Interviewer: What is the target?

Designer: A glutaredoxin, a small redox protein, from an unclassified Actinomycetota bacterium. The sequence may be just one domain.

Interviewer: The binder is a nanobody, and both chains are numbered sequentially.

Target: MSSILFVTRAGCMLCAEARPLVETEAARRGHAFEVADIDRLDWQARWGDRVPVVLRDGVEVLSGRFTRRLIRRALR

Starting design: QVQLQESGGGLVMTGGSLRLSCAVSGQTFSIDSVAWFRQAPGKEREFVSGMRWSDGSTYSADSVKDRFTISRDKTKNTVYLQMNSLKPEDTAVYYCAALPKSVGGSSRNPRQYLYWGQGTQVTVSS

In silico complex, binder last:
């Protein structure tokens, strides 16, 4: 069981497309899932143009555009 | 996924001392630092003191650095704030907060903290 943090922002179409895929895979694997908005949390300096970002146990494992296959690999 | 619980607040006279505790539980391997913030009525939440989780280094606001000391009990996942020489202006709700890994290791900006406790009231009377 890992902690999955989905890093996102409003108006990000890639984020909107990716979020349900990551959330579903996290649930299937028994991982905890949380969402963090970079503008609400002032994280723009770290991840400004890089959303969506997926952190597993605090480690970046995916960013930008990724496929279901990449999601499954990162969350196995 | 990380839970924070403050304790130790109360009423104390000017010049007195209190020790606040912040118990950190859940997936603690996912955090980089724990910090204390405070908020007085009608004011914005302000940084008090913080500790980087990885190496135990500390950082404090100038207004409290001579009077407040942050420390950690590694065996209990508990962070303490020792507050000495308390003044009425220290009256506030004190919050502990945790910064997740990969954000930056430490921050004085309360907006950057993802996880928060519910707060503990400290009241300093004259």
């Amino acid at each position: 069981m890992s902690s999955i943090l989905f890093v996102t922002r409003a108006g990000c179409m890639l984020c909107a497309e990716a979020r349900p895929l990551v959330e579903t895979e996290a649930a299937r694997r028994g991982h905890a899932f949380e969402v963090a908005d970079i503008d609400r949390l002032d994280w723009q300096a770290r991840w400004g143009d890089r959303v969506p970002v997926v952190l597993r146990d605090g480690v970046e494992v995916l960013s930008g555009r990724f496929t279901r296959r990449l999601i499954r690999r990162a969350l196995r | 996924q990380v839970q924070l619980q403050e304790s130790g607040g109360g009423l104390v006279m000017t010049g007195g001392s209190l020790r606040l505790s912040c118990a950190v539980s859940g997936q603690t391997f996912s955090i980089d630092s724990v910090a204390w913030f405070r908020q007085a009525p009608g004011k914005e939440r302000e940084f008090v003191s913080g500790m980087r989780w990885s190496d135990g280094s500390t950082y404090s606001a100038d207004s409290v650095k001579d009077r407040f000391t942050i420390s950690r009990d590694k065996t209990k996942n508990t962070v303490y704030l020792q507050m000495n020489s308390l003044k009425p202006e220290d009256t506030a709700v004190y919050y502990c907060a945790a910064l997740p890994k990969s954000v930056g290791g430490s921050s004085r900006n309360p907006r950057q903290y993802l996880y928060w406790g519910q707060g503990t009231q400290v009241t300093v009377s004259s």

Where is the site?

Designer: It spans the target's helical W43, R46 and W47, strand residues including L5, E34 and L55, and loops carrying D42, D57 and G58. All structures and binding outcomes here are computed, not measured. Each variant is compared with the parent sequence, the best design so far.

Interviewer: Take R111T/L114I, in CDR3. R111 salt-bridges the target's D42 and hydrogen-bonds to the D39 backbone, while L114 touches its L5, L41 and W43. Is this variant worse at binding?

Designer: Yes, it is predicted to be worse. T111 touches only the target's L41, and I114 loses W43. Losing the charge pair or the tryptophan contact could explain it.

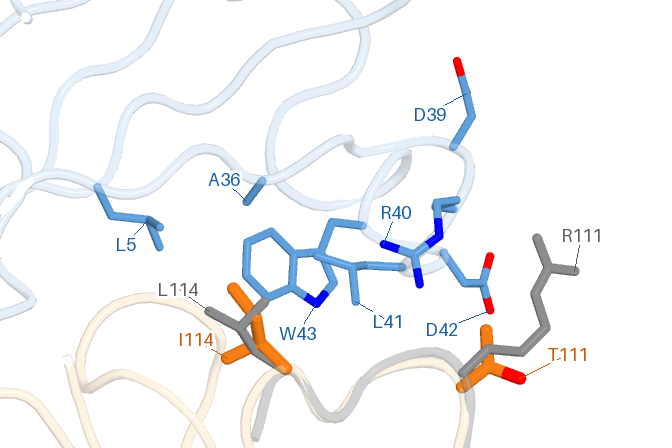
R111T/L114I near target D39, L41, D42 and W43, with old side chains gray, new ones orange and target residues blue. The close-ups each come from a single predicted structure, whose polar contacts are dashed; some don't hold up in repeat predictions, and the text doesn't count them.

Interviewer: R111K/Y113R changes that same arginine and a CDR3 tyrosine that grazes the target's L41. Binding up, down or flat?

Designer: Far down in the prediction, with no reliable pose. Lysine keeps the charge, so either arginine's shape matters or the tyrosine does.

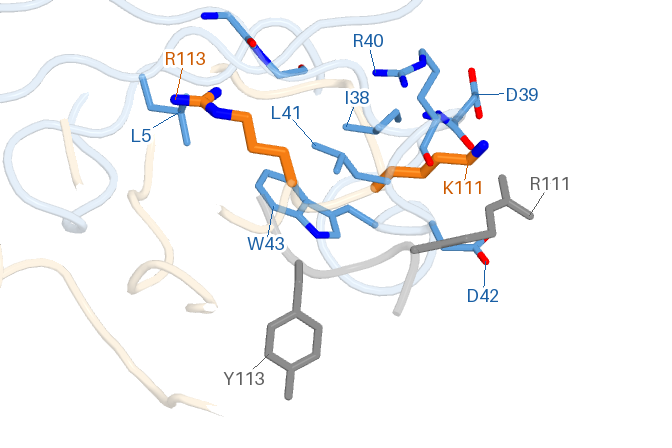
R111K/Y113R overlaid on the parent's pose, near target D39, L41 and D42.

Interviewer: Also in CDR3, S102 touches the target's W47 and hydrogen-bonds with R46 and G58, and N109 hydrogen-bonds to its D42. Is S102L/N109A a gain or a loss?

Designer: Seemingly a large loss. In the model, L102 lies against the target's W47 and L55, but both positions lose their hydrogen bonds, and the binder's V103 leaves W47. The added nonpolar contact apparently cannot compensate.

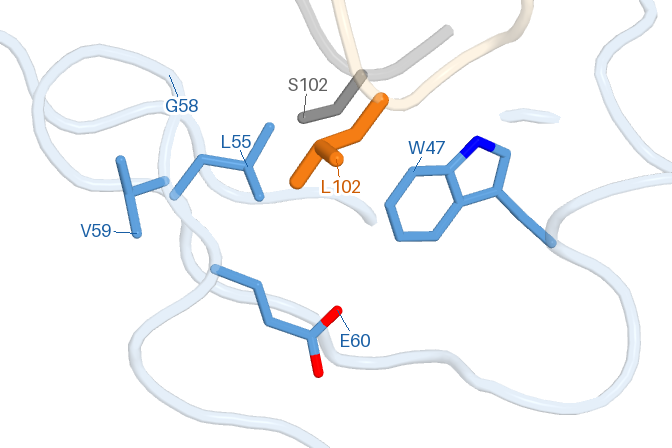
S102L near target W47, L55 and G58.

Interviewer: K101R/S102R changes that serine and its neighbor, which rests on the target's G58. Would binding be better or worse?

Designer: Worse, by prediction. R101 still rests on G58, and R102 keeps the backbone bond to the target's R46 but loses the bond to G58. More positive charge seems to buy nothing here.

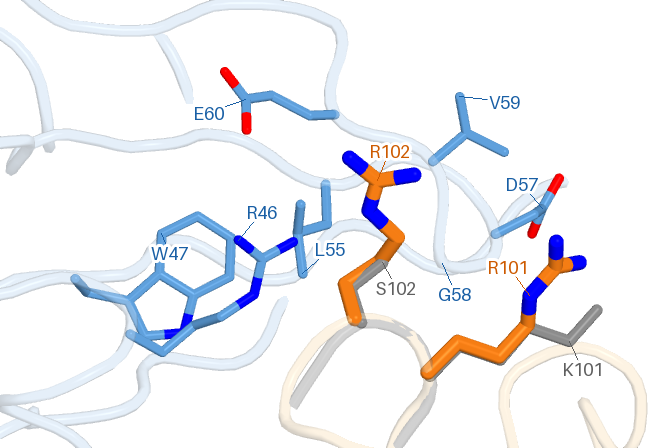
K101R/S102R near target R46, W47 and G58.

Interviewer: F29, in CDR1, touches the target's D57. In CDR3, V103 contacts its W43 and W47, and Q112 hydrogen-bonds with D42 and W43. Is F29H/V103D/Q112L an improvement or a regression?

Designer: A large predicted regression, without a dependable pose. A carboxylate suits tryptophan faces poorly, and leucine's side chain cannot hydrogen-bond, though neither can be singled out.

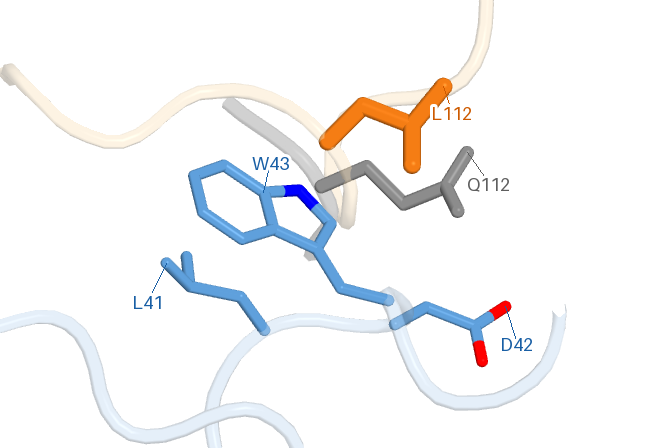
Q112L near target L41, D42 and W43.

Interviewer: F29D/R111N replaces the phenylalanine on the target's D57 and the arginine on its D42. Is it worse than the parent sequence?

Designer: Yes, worse as modelled. N111 hydrogen-bonds to D42 but cannot form the salt bridge. D29 hardly reaches D57, perhaps because like charges repel.

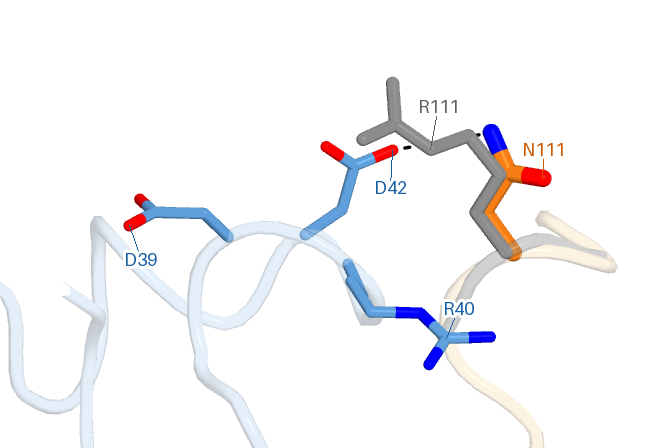
R111N near target D39, R40 and D42.

Interviewer: F29L/K101L/S102R changes the residues on the target's D57, G58 and R46/W47, respectively. Up, down or flat?

Designer: Up, in the prediction, so this becomes the parent sequence. L101 settles against the target's W43, W47 and L55. R102 touches R46 and makes a backbone bond to W47, while L29 only brushes D57. The binder's L99 gains W43, although V103 loses W47 and L114 loses W43. Since S102R also appeared in a losing variant, filling that hydrophobic patch is the likeliest explanation, though it isn't isolated.

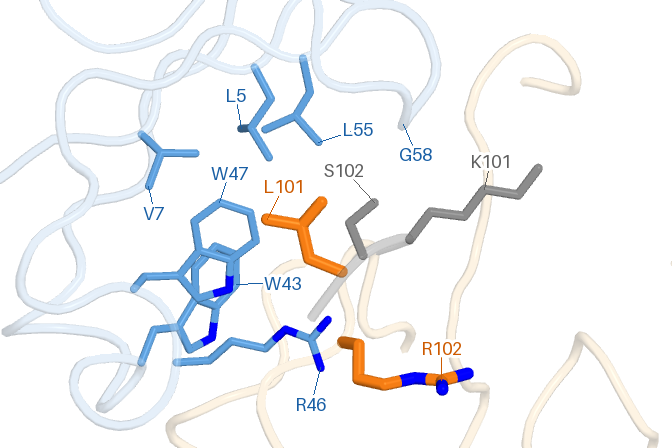
K101L/S102R near target W43, R46, W47 and L55.

Interviewer: S30, in CDR1, now skims the target's D57 and G58. Y115, in CDR3, hydrogen-bonds to its E34. Is S30Q/Y115M a gain or a loss?

Designer: A large computed loss, with no trustworthy pose. Methionine lacks the hydroxyl that suits E34, which may be the cause.

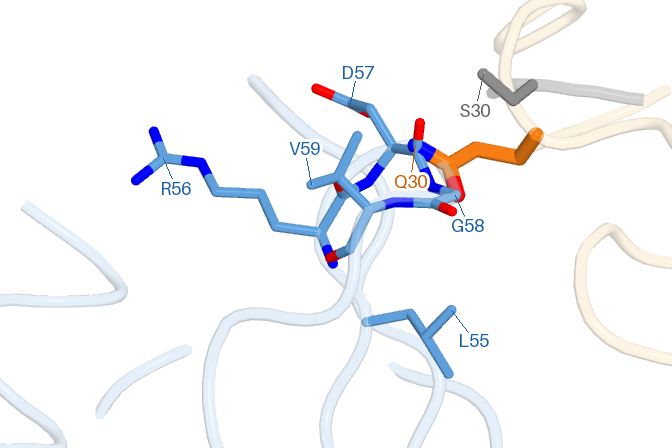
S30Q overlaid on the parent's pose, near target D57 and G58.

Interviewer: T28L/S30Y/L101N changes a CDR1 threonine without steady contact, that same serine, and the leucine on the target's hydrophobic patch. Better or worse?

Designer: Worse, the model suggests. Y30 lies against the target's D57 and G58, but L28 makes no lasting contact and N101 leaves the patch. A polar amide is probably a poor partner for those rings.

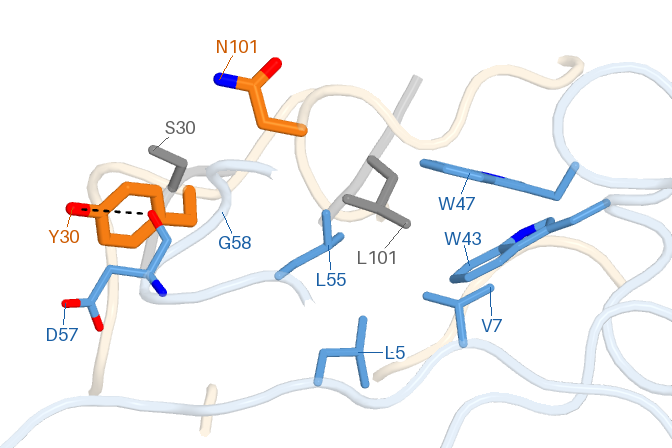
S30Y/L101N near target W43, W47, L55 and D57.

Interviewer: L29 brushes the target's D57, V103 touches W43, and Q112 bonds with D42 and W43. Is L29D/V103R/Q112F an improvement or a regression?

Designer: A large predicted regression, and no pose is convincing. Acid beside acid, charge against tryptophan and a lost amide are all plausible causes.

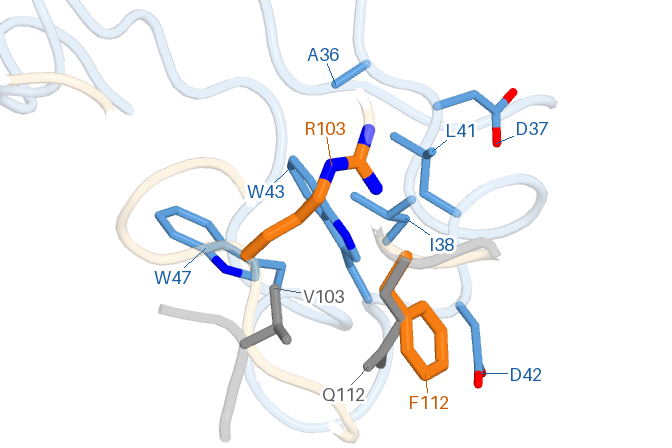
V103R/Q112F overlaid on the parent's pose, near target D42, W43 and W47.

Interviewer: P100I/L101I/V103A alters three CDR3 residues touching the target's W43, with L101 also on W47 and L55. Is it worse?

Designer: Yes, far worse by prediction. A103 stays on W43 and gains a backbone bond to the target's R46, but I100, I101 and the binder's L99 all lose W43. Hydrophobicity alone seems insufficient, and proline may hold the loop in shape.

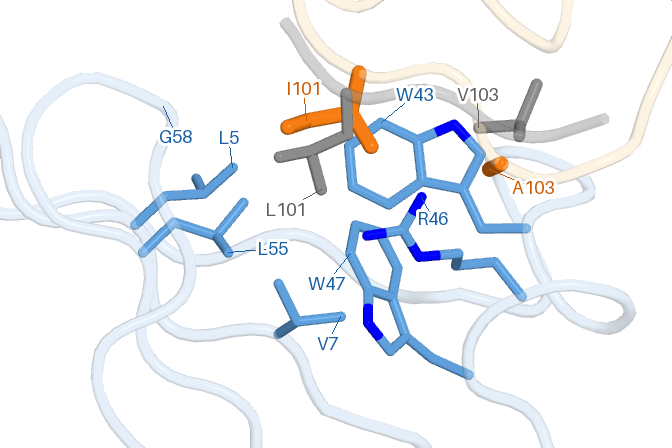
L101I/V103A near target W43, R46, W47 and L55.

Interviewer: P100V/N109R/Y115G replaces the proline on the target's W43 and the hydrogen-bond partners of its D42 and E34. Up, down or flat?

Designer: Sharply down, as computed, with no settled pose. Exchanging both proline and tyrosine may loosen CDR3, besides disturbing those contacts.

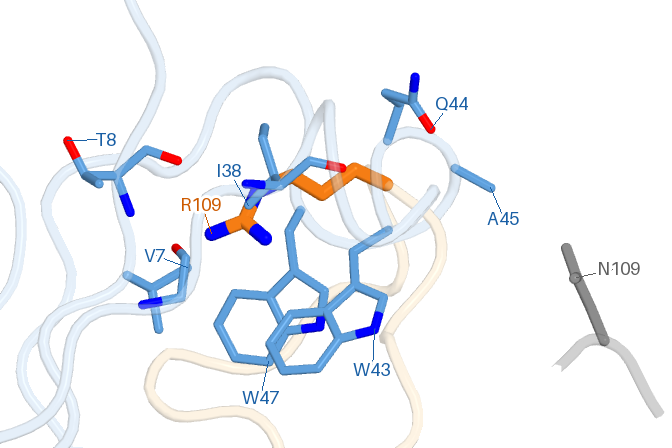
N109R overlaid on the parent's pose, near target W43, Q44 and W47.

Interviewer: L29Q/L101V changes the leucine grazing the target's D57 and the one on W43, W47 and L55. Gain or loss?

Designer: A predicted gain, and it becomes the parent sequence. Q29 hydrogen-bonds to D57, and V101 keeps the whole patch. The binder's V103 regains W47 and R111 its salt bridge with D42, though R102 loses its bond to W47. An amide suits the acid, and the smaller valine may let the loop seat better. Either could be responsible.

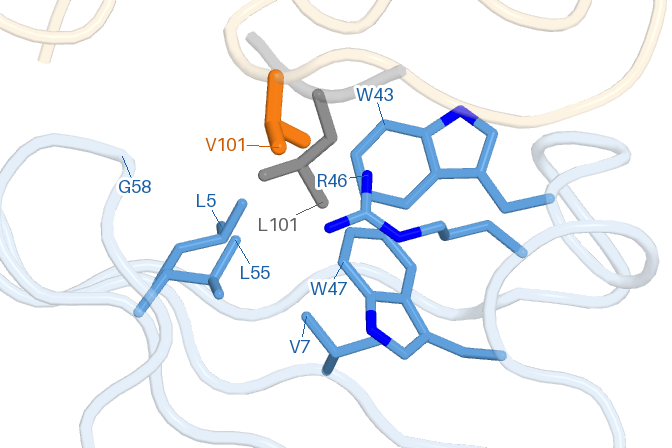
L101V near target W43, W47 and L55.

Interviewer: In CDR3, R102 now makes a backbone bond to the target's R46, V103 touches both tryptophans, and G105 has no steady contact. Would R102Y/V103S/G105L bind better or worse?

Designer: Worse, according to the model. S103 takes over the bond to R46 and L105 reaches W43, but Y102 makes no stable contact and the binder's V101 loses W43. Weaker coverage of the tryptophans probably costs more than the leucine adds.

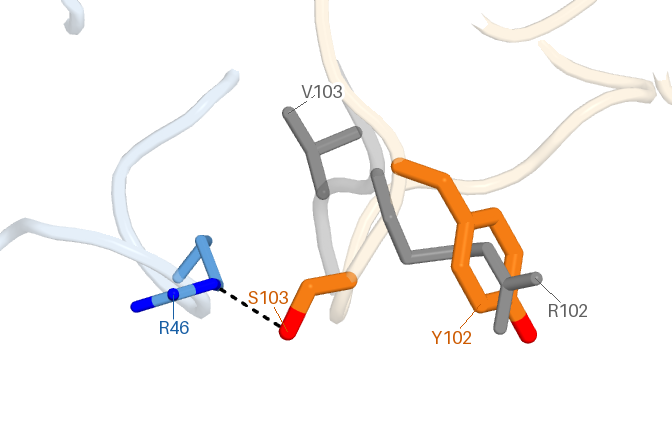
R102Y/V103S near target R46, with the parent overlaid on the new pose.

Interviewer: Q29R/P100L replaces the glutamine bonded to the target's D57 and the proline on its W43. Improvement or regression?

Designer: A large predicted regression. R29 salt-bridges D57 and bonds to the target's M1 backbone, but L100 leaves W43 and only grazes L5. The binder's V101 loses L55 and V103 loses W47. A new charge pair apparently cannot offset disturbed CDR3 packing.

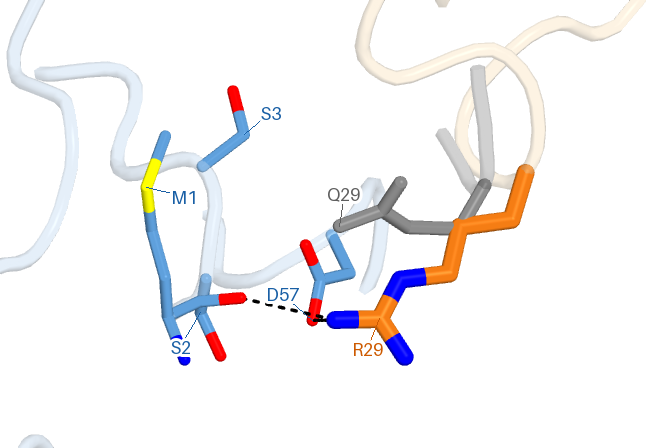
Q29R near target M1 and D57.

Interviewer: Q29D/P100A/G104S changes those same two residues and a CDR3 glycine just touching the target's R46. Is it worse?

Designer: Yes, it is expected to be much worse. None of the new residues holds a contact, and the binder's R111 loses its salt bridge. Repulsion from D57 and a reshaped loop could both contribute.

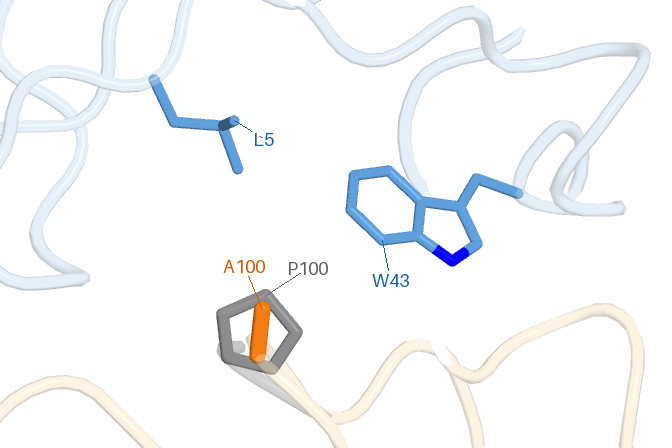
P100A near target L5 and W43.

Interviewer: S30 now touches the target's D57, V103 both tryptophans, and Y113 just the edge of L41. Up, down or flat after S30K/V103G/Y113H?

Designer: Far down in the prediction, with the pose unresolved. Glycine has no side chain to cover the tryptophans, which is one possible cause.

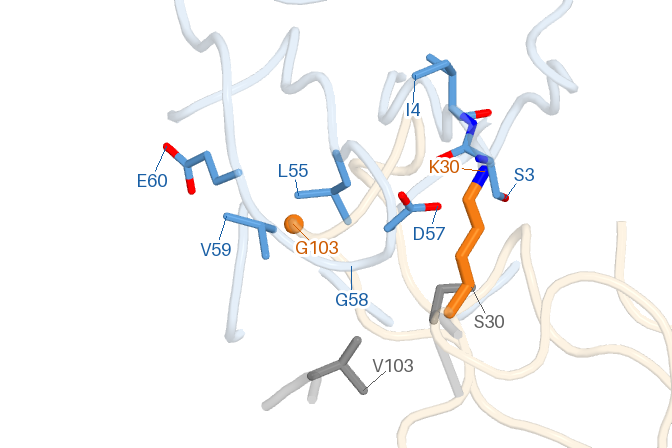
S30K/V103G overlaid on the parent's pose, near target L55, D57 and G58.

Interviewer: G105W/Y113N replaces a glycine with no steady contact and that tyrosine at the target's L41. Gain or loss?

Designer: A large computed loss, again without a reliable pose. The old contacts don't explain it. These residues may support the loop's own structure.

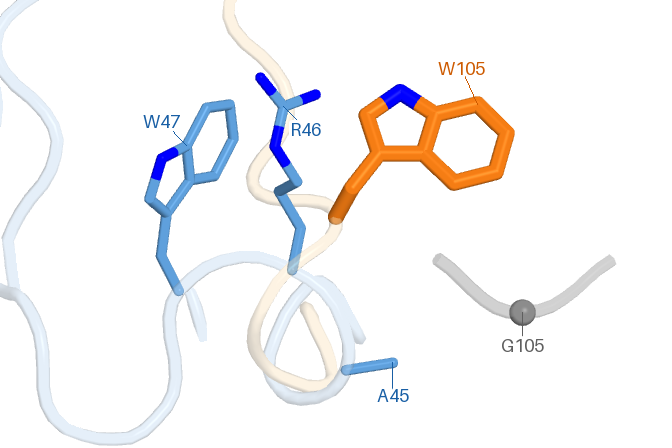
G105W overlaid on the parent's pose, near target A45, R46 and W47.

Interviewer: V101 sits on the target's hydrophobic patch, R111 binds its D39, R40 and D42, and Q112 its D42 and W43. Would V101K/R111K/Q112F bind better or worse?

Designer: Much worse, by prediction, with no credible pose. It puts charge at the patch while altering both polar anchors, so the damage may be shared.

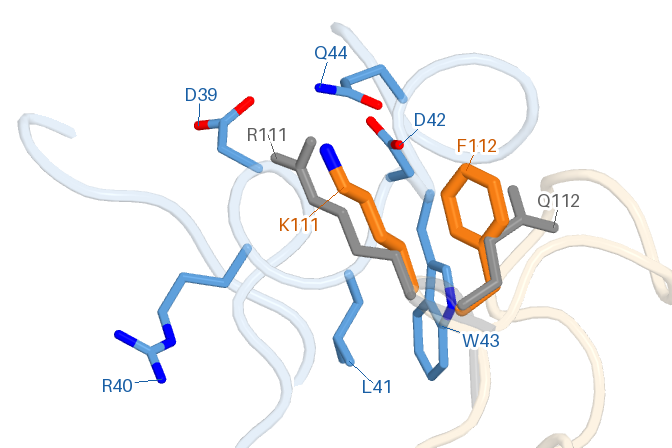
R111K/Q112F overlaid on the parent's pose, near target D39, D42 and W43.

Interviewer: Which design is best overall?

Designer: The one carrying F29Q/K101V/S102R relative to the start. It is predicted to bind better, with moderate confidence in the interface.

Final design: QVQLQESGGGLVMTGGSLRLSCAVSGQTQSIDSVAWFRQAPGKEREFVSGMRWSDGSTYSADSVKDRFTISRDKTKNTVYLQMNSLKPEDTAVYYCAALPVRVGGSSRNPRQYLYWGQGTQVTVSS

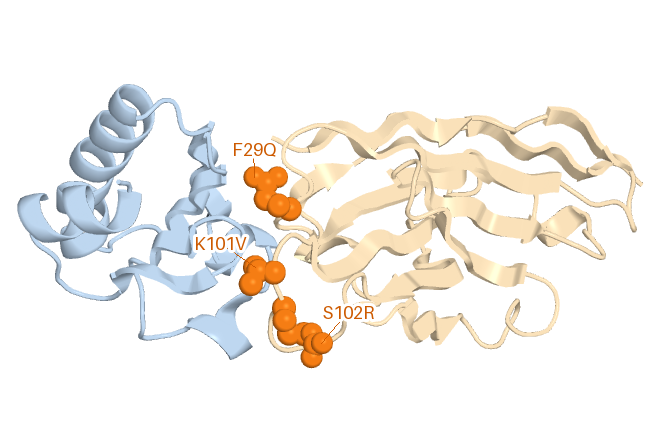
The final complex, target pale blue and binder pale orange, with side chains changed from the start as orange spheres.

Interviewer: So what does this target want from a binder?

Designer: The predictions favor nonpolar CDR3 packing on the target's W43, W47 and L55: proline at binder position 100, valine or leucine at 101, and valine at 103. Position 102 contributes through its backbone, so arginine there has no established advantage.

Around that patch, they favor polar partners for the target's acids: R111 and Q112 for D42, Y115 for E34, and Q29 for D57. The binder's framework Q1, never varied, also bonds to the target's S3 and E34.

They disfavor aspartate at binder position 29, polar or charged residues at 101 and 103, and replacing P100, R111, Q112, Y115 or even the lightly touching Y113. Every variant combined substitutions, so each single-position preference remains an inference.